# Side-chain swaps in a minibinder against a corrinoid adenosyltransferase

The target, a corrinoid adenosyltransferase from Candidatus Curtissbacteria (possibly a single domain): MDSGQVLRPRSGPFKDREFNRTARMTKQKLIIKKLLRIQSELFVLGADLATPADVKTKVPRITKRYITRLEEEIDSWSDKLPKLRNFILPGGNKVGSKLHLARSVVRRAERAIVDLNRQEKINQNVLIYTNRLSDWFFVAARYINKLENIRENIWKGRG

The starting 63-residue minibinder: MNKKELYEKFKEAIKKIFKENGKEIKKVSEDPEPVVFFIEYYLEAIIKLIKQRRKLIKEEKKK

Predicted structure:
Amino acid sequence: MDSGQVLRPRSGPFKDREFNRTARMTKQKLIIKKLLRIQSELFVLGADLATPADVKTKVPRITKRYITRLEEEIDSWSDKLPKLRNFILPGGNKVGSKLHLARSVVRRAERAIVDLNRQEKINQNVLIYTNRLSDWFFVAARYINKLENIRENIWKGRG
Amino acid sequence: MNKKELYEKFKEAIKKIFKENGKEIKKVSEDPEPVVFFIEYYLEAIIKLIKQRRKLIKEEKKK
Repeated sequence: MDSGQVLRPRSGPFKDREFNRTARMTKQKLIIKKLLRIQSELFVLGADLATPADVKTKVPRITKRYITRLEEEIDSWSDKLPKLRNFILPGGNKVGSKLHLARSVVRRAERAIVDLNRQEKINQNVLIYTNRLSDWFFVAARYINKLENIRENIWKGRG
Repeated sequence: MNKKELYEKFKEAIKKIFKENGKEIKKVSEDPEPVVFFIEYYLEAIIKLIKQRRKLIKEEKKK
């Protein structure tokens, strides 16, 4: 009861299965972090759309940085994905399916934004951002399905 | 309804979604599904916002 020191974790050999599971869990956590960022970006998107460009009220706007960030993430994932879907093993992936559903809602939002822009010009970065966000969800869904397939193959190893 | 009222209505809708999202995110550190669900809510709120703004534009053009 007299020690205030925190014992350091002992290092030891890691099995390949533990490292692969940890890598998959880390990549899923990164996807969650990006999704949380996108939630915040969608608040900005809504504020931008609610406030015409000539209103002096200080309101955050979608900038080119919002777009390039999505593009960088899409490119990073696309480099790790095959061009053909026949490399994805069959099986349910509930998160991937949810990402495809979210993409469909993004596509509805994009159509509504396009219609608004025809009636009154808006910040053009909003249009580009929403278009890229649709692709982001598509590529994210493919990526998370690939992680599940890699995980299953590793689990079937030696038996 | 005017531009300021539209923004306040949007903020109220988003505050409600943030309240629900905060409860679910604190429960889930490893599951992206609740975050995706709330993203859909944000998008639906944005679609409603656009419909309201388009209505205001049409009313102004009738003058």

The site was a largely helical surface, with a greasy stretch running from the target's Ile32 and Leu35 past Leu42 and Val105 to Leu116. Along it lay the target's polar Gln39 and charged Arg108, Asp115 and Glu120. The binder's second helix covered this stretch, while its first reached the target's Phe43 and Ala50.

All structures and binding changes here came from a model's predictions, not from measurements. Each design was compared with the parent sequence, meaning the best one so far. Swapped residues always belong to the binder.

## Asn21 to Pro, Glu30 to Phe, Phe38 to Pro

Predicted binding deteriorated sharply. In the loop, Phe30 traded glutamate's contact with target Lys29 for target Gln28 and Ile32, while binder Pro32 and Val35 lost nearby packing. Neither new proline made much contact, but both sat in helices, which proline may have distorted.

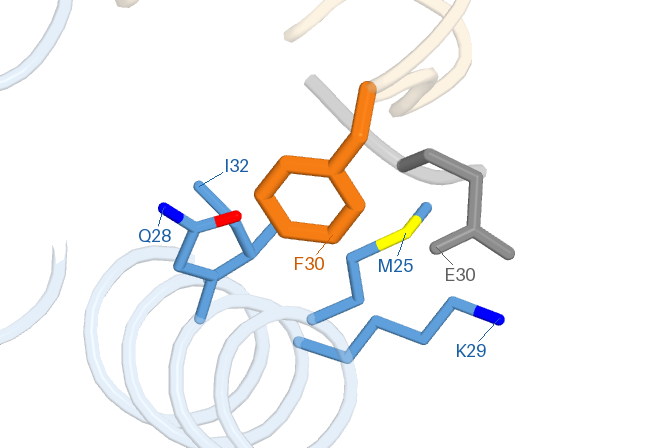
Glu30 to Phe near target Gln28, Lys29 and Ile32, with the old side chain gray, the new one orange and target residues blue. The close-ups each come from a single predicted structure, whose polar contacts are dashed; the text counts only contacts that most of the models share.

## Ser29 to Gly, Val36 to Thr, Leu43 to Val

This variant was one to drop, with weaker predicted binding. The more polar Thr36 kept target Leu35 but lost Lys98 and Leu99, a plausible cost on an oily surface. Val43 retained leucine's partners, and loop position 29 only grazed the target either way.

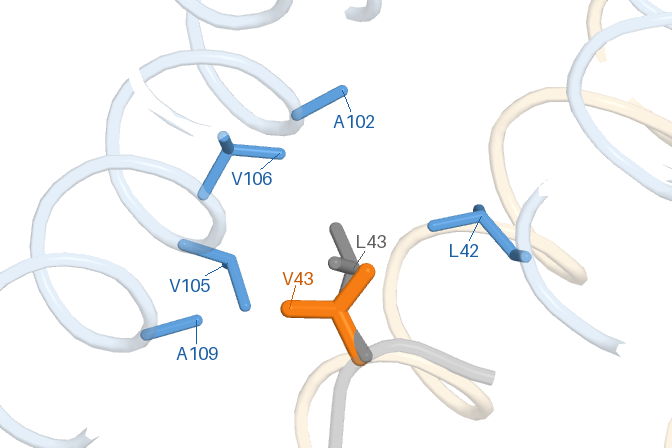
Leu43 to Val beside target Leu42, Val105 and Val106.

## Pro32 to Trp, Val35 to Ile, Leu49 to Asp

These swaps were harmful to modelled binding. Trp32, at the start of the second helix, added target Lys98 and Leu99 to proline's partners, but binder Val36 lost Lys98, suggesting crowding. Ile35 packed as valine had, and position 49 made no lasting contact before or after.

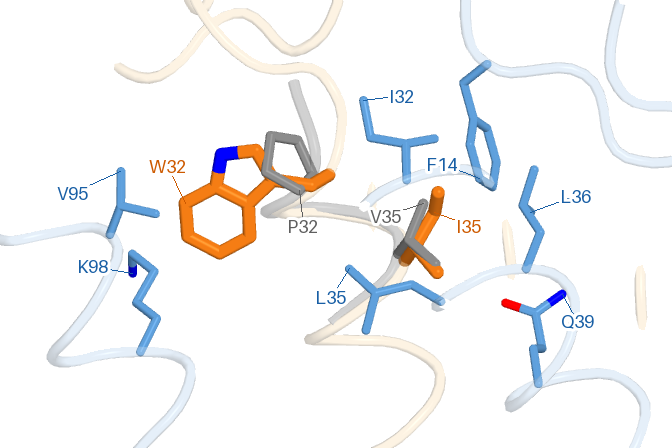
Pro32 to Trp and Val35 to Ile near target Ile32, Leu35, Val95 and Lys98.

## Ile14 to Lys, Ile39 to Tyr, Ile47 to Val

The parent sequence was expected to be by far the better binder. Tyr39 kept isoleucine's contacts, reached target Ala102 and hydrogen-bonded to the backbone of target Leu35. Its bulk may have been too much, since binder Leu43 lost target Leu42. Meanwhile, Val47 lost target Arg108, and Lys14 brought a charge against target Gly46 and Ala47.

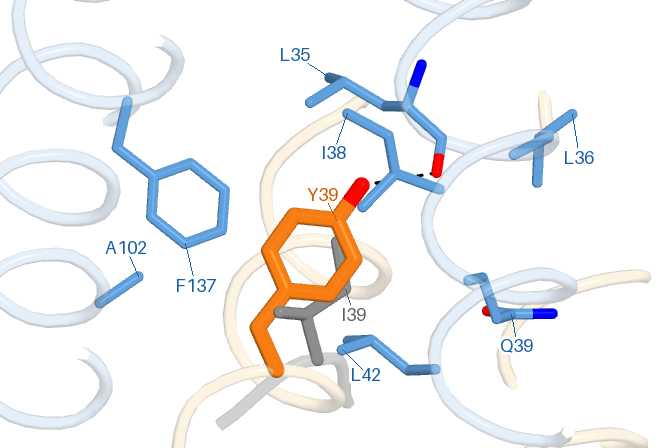
Ile39 to Tyr among target Leu35, Gln39, Leu42 and Phe137.

## Tyr7 to Gly, Pro32 to Gln, Tyr42 to Phe

In the modelled complex, this design bound less favorably. Gly7 all but gave up tyrosine's packing on target Ala50, and glycine may also have loosened the first helix. Gln32 added a hydrogen bond to the backbone of target Gln28, while Phe42 kept tyrosine's partners.

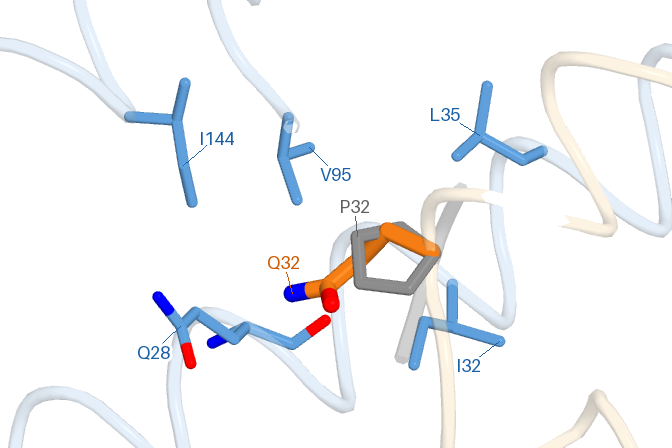
Pro32 to Gln near target Gln28, Ile32 and Val95.

## Ile39 to Thr, Glu40 to Ile, Arg54 to Lys

Predicted binding improved, and this became the parent sequence. Thr39 gave up much of isoleucine's packing but kept target Phe137 and hydrogen-bonded to target Gln39. Ile40 replaced a charge with a greasy side chain, touching target Leu101 as well as Ala102. Lys54 preserved the salt bridge to target Asp115 but lost Gln119. Better matching of polar and oily surfaces may explain the gain, though no swap was tested alone.

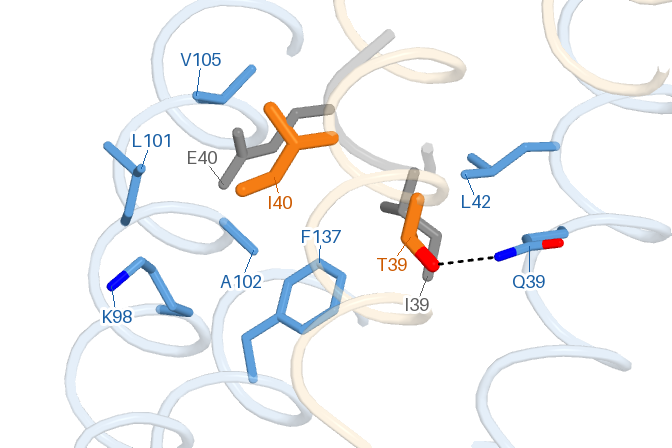
Ile39 to Thr and Glu40 to Ile near target Gln39, Leu101, Ala102 and Phe137.

## Leu6 to Tyr, Ile14 to Lys, Lys54 to Gln

Weaker predicted binding ruled this variant out. Gln54 exchanged the salt bridge with target Asp115 for a hydrogen bond to target Gln119. Tyr6 and Lys14 kept their predecessors' partners, target Ala50 and Phe43 respectively, although lysine may have suited that aromatic patch poorly.

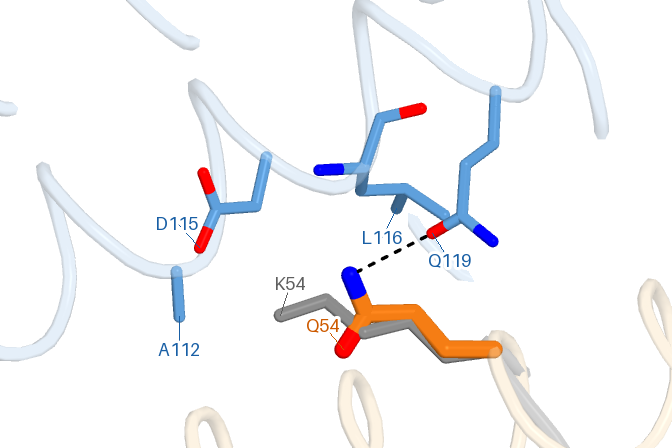
Lys54 to Gln near target Asp115, Leu116 and Gln119.

## Asp31 to Ser, Val35 to Ile, Lys54 to Met

These swaps were inconsequential for modelled binding, so the parent sequence stayed. Ile35 reproduced valine's contacts, and loop position 31 remained peripheral. Met54 lost the salt bridge but lay against target Asp115, Leu116 and Gln119, while binder Lys3 gained a bridge to target Glu120.

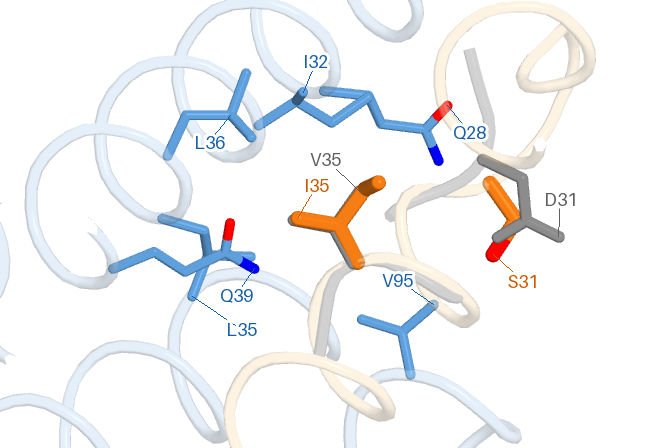
Val35 to Ile and Asp31 to Ser near target Ile32, Leu35, Leu36 and Val95.

## Glu12 to Lys, Glu30 to Asn, Lys54 to Met

This design was expected to match the parent sequence, and did not replace it. Position 12 stayed off the interface. Asn30 lost glutamate's salt bridge to target Lys29, and Met54 again offered packing in place of the bridge to target Asp115. Neither charge pair appeared essential.

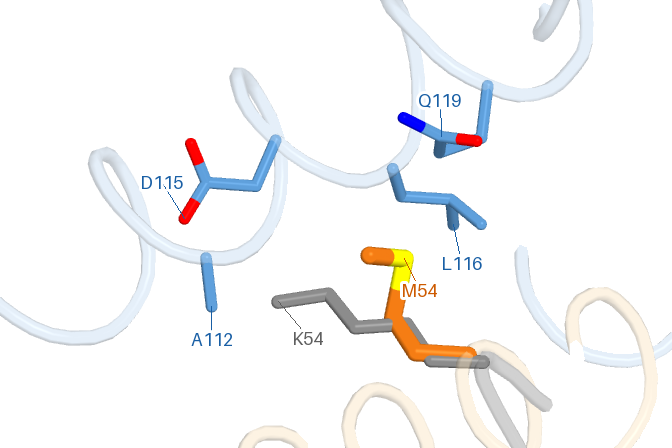
Lys54 to Met beside target Asp115, Leu116 and Gln119.

## Thr39 to Gln, Tyr42 to Phe, Leu43 to Met

In the model, this variant bound far less favorably. The longer binder Gln39 hydrogen-bonded to the backbone of target Leu35, abandoning target Gln39 and Phe137. Phe42 also lost target Gln39, and Met43 lost target Val105 and Phe137. Together, the swaps seemed to spoil the fit at the center of the site.

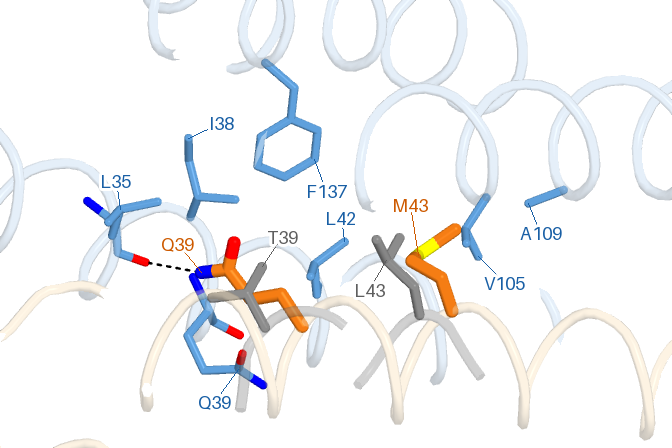
Leu43 to Met and Thr39 to Gln among target Leu35, Gln39, Leu42, Val105 and Phe137.

## Phe10 to Gln, Ile40 to Val, Arg53 to Ser

Computed binding fell steeply. Gln10 lost the ring's packing on target Phe43 and Gly46, and Val40 no longer reached target Leu101. Ser53 shed all of arginine's contacts, including a hydrogen bond to the backbone of target Leu49 and a salt bridge to target Glu120. Any of these losses could have contributed.

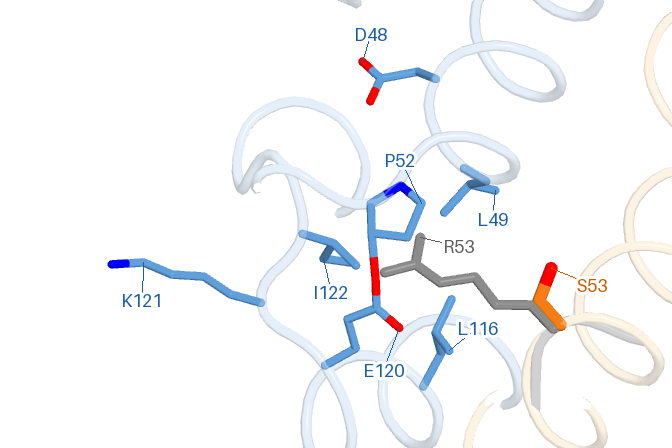
Arg53 to Ser near target Leu49, Pro52, Leu116 and Glu120.

## Leu49 to Gly, Ile50 to Val, Lys54 to Asn

This was a variant to discard, predicted to bind worse. Gly49 removed packing on the target's Gly46, Leu49 and Ala50, and Val50 also fell short of the target's Leu49, probably leaving that patch underfilled. Asn54 traded the salt bridge for a hydrogen bond to the backbone of target Leu116.

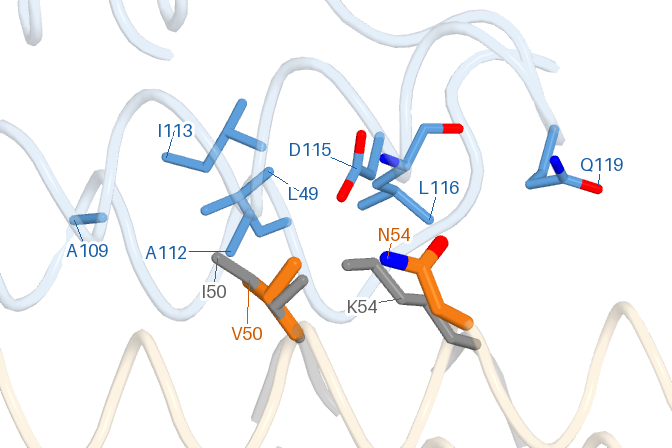
Ile50 to Val and Lys54 to Asn near target Leu49, Ile113, Asp115 and Leu116.

## Lys11 to Arg, Phe38 to Leu, Ile46 to Glu

These swaps did great harm to predicted binding. Ile46 had rested on target Leu42 and Leu45, whereas glutamate only brushed them, its charge probably unwelcome there. Arg11 left target Phe43 for Thr51 and Val59, and other first-helix contacts rearranged. Position 38 remained marginal.

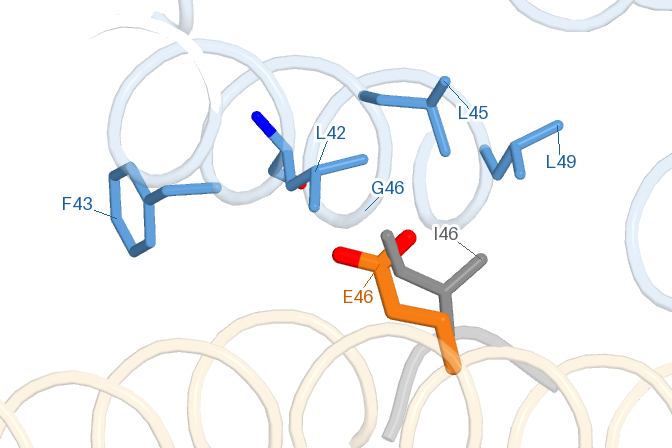
Ile46 to Glu beside target Leu42, Phe43, Leu45 and Gly46.

## Asn21 to Arg, Tyr42 to Phe, Arg53 to Lys

This design was expected to outperform the parent sequence, and it took over that role. Where asparagine had made no lasting contact, Arg21 reached from the first helix to pack on target Leu36 and hydrogen-bond to target Gln39. Phe42 kept tyrosine's partners. Lys53 lost target Pro52 but preserved the backbone hydrogen bond to target Leu49 and the bridge to target Glu120. Arg21's new reach was a plausible, unisolated cause.

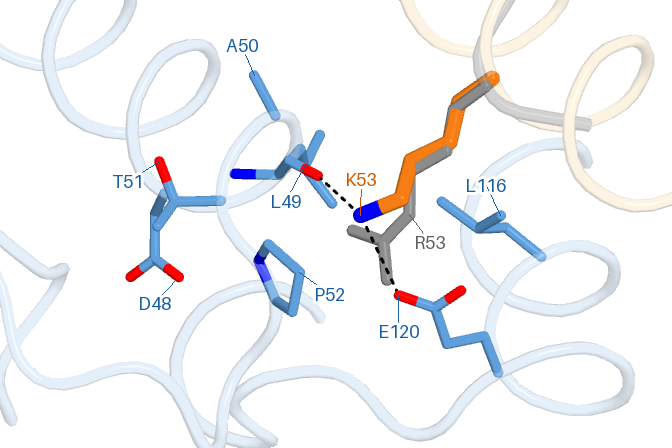
Arg53 to Lys near target Leu49, Pro52, Leu116 and Glu120.

## Lys3 to Asp, Pro32 to Val, Val35 to Ile

The modelled complex was less favorable with these swaps. Asp3 gained packing on target Pro52, Val32 added target Ile144, and Ile35 changed no partners. Those contacts did not explain the decline, though elsewhere binder Arg21 lost target Leu36 and binder Leu43 lost target Phe137.

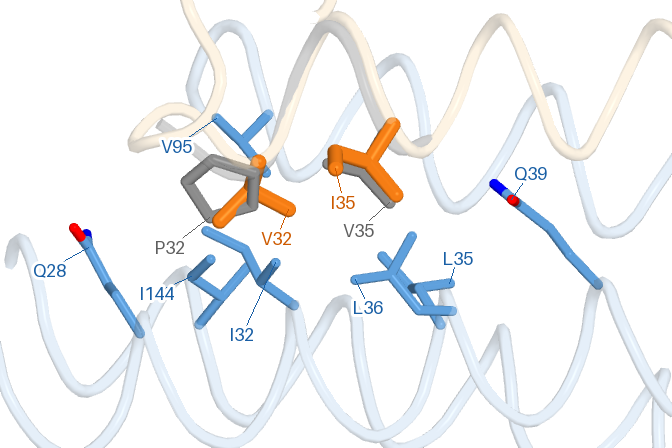
Pro32 to Val and Val35 to Ile near target Ile32, Leu35, Val95 and Ile144.

## Arg21 to Met, Pro32 to Ser, Ile46 to Leu

Predicted binding became much weaker. Met21 lost arginine's hold on target Leu36 and Gln39, and Ser32 lost target Gln28. Leu46, though as greasy as isoleucine, lost target Leu42 and only skimmed Leu45, hinting that shape mattered here too.

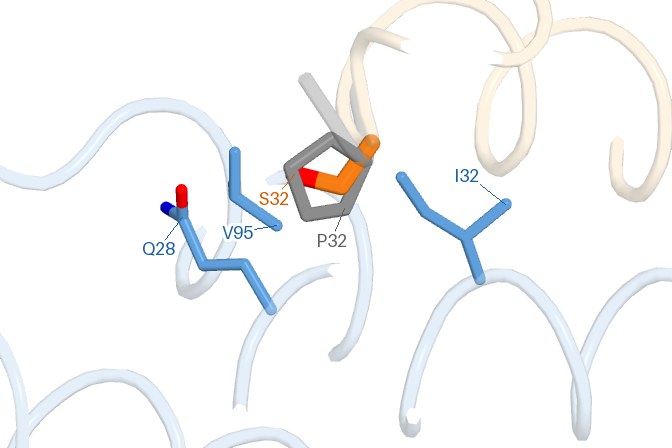
Pro32 to Ser near target Gln28, Ile32 and Val95.

## Arg21 to Leu, Phe38 to Leu, Ile50 to Ser

This variant was set aside for poorer predicted binding. Leu21 made no lasting contact, and Ser50 kept only target Ala112, probably too small and polar to cover target Leu49, Ile113 and Leu116. Leu38 gained packing on target Gln39.

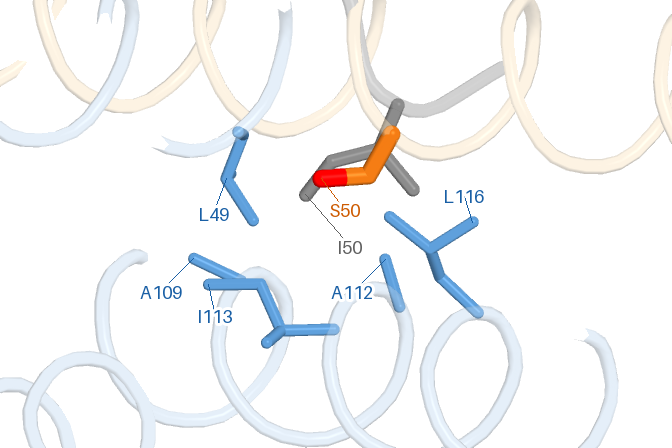
Ile50 to Ser among target Leu49, Ala112, Ile113 and Leu116.

## Leu43 to Ala, Glu44 to Gln, Ile47 to Val

These swaps hurt computed binding. Ala43 kept target Val105 but lost Leu42, Val106 and Phe137, likely leaving a central gap. Gln44 gave up the salt bridge to target Arg108, while Val47 retained isoleucine's partners.

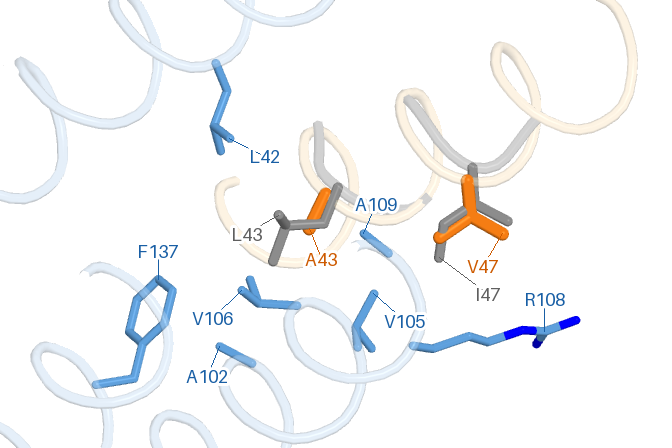
Leu43 to Ala and Ile47 to Val near target Leu42, Val105, Arg108 and Phe137.

## The resulting design

The best design carried Asn21 to Arg, Ile39 to Thr, Glu40 to Ile, Tyr42 to Phe, Arg53 to Lys and Arg54 to Lys. It was predicted to bind far better than the start, with a confidently modelled interface.

Its sequence: MNKKELYEKFKEAIKKIFKERGKEIKKVSEDPEPVVFFTIYFLEAIIKLIKQKKKLIKEEKKK

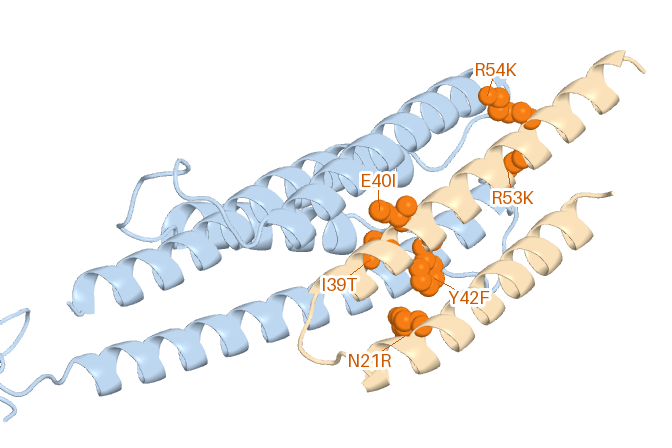
The final complex, with the target pale blue, the binder pale orange and the changed side chains as orange spheres.

## What this target wants from a binder

Because the swaps came in groups, preferences at single positions remain inferences. The predictions favored a well-fitted hydrophobic face on the binder's second helix: Val36, Ile40, Leu43, Ile46, Ile47 and Ile50, covering the target's Leu42, Leu45, Leu99, Leu101, Val105, Ala109 and Leu116. On the first helix, they favored aromatic Tyr7 and Phe10 against target Ala50 and Phe43.

The favored polar contacts paired the binder's small Thr39 and long Arg21 with target Gln39, binder Glu44 with target Arg108, and a positive residue at binder position 53 with target Glu120. Binder position 54 tolerated methionine as well as lysine, and position 35 accepted valine or isoleucine.

The predictions argued against shrinking the hydrophobic face or making it polar, putting large side chains at binder position 39, and adding proline or glycine within the helices. Every design that replaced the binder's Pro32 was also predicted to bind worse, even when the new residue touched more of the target.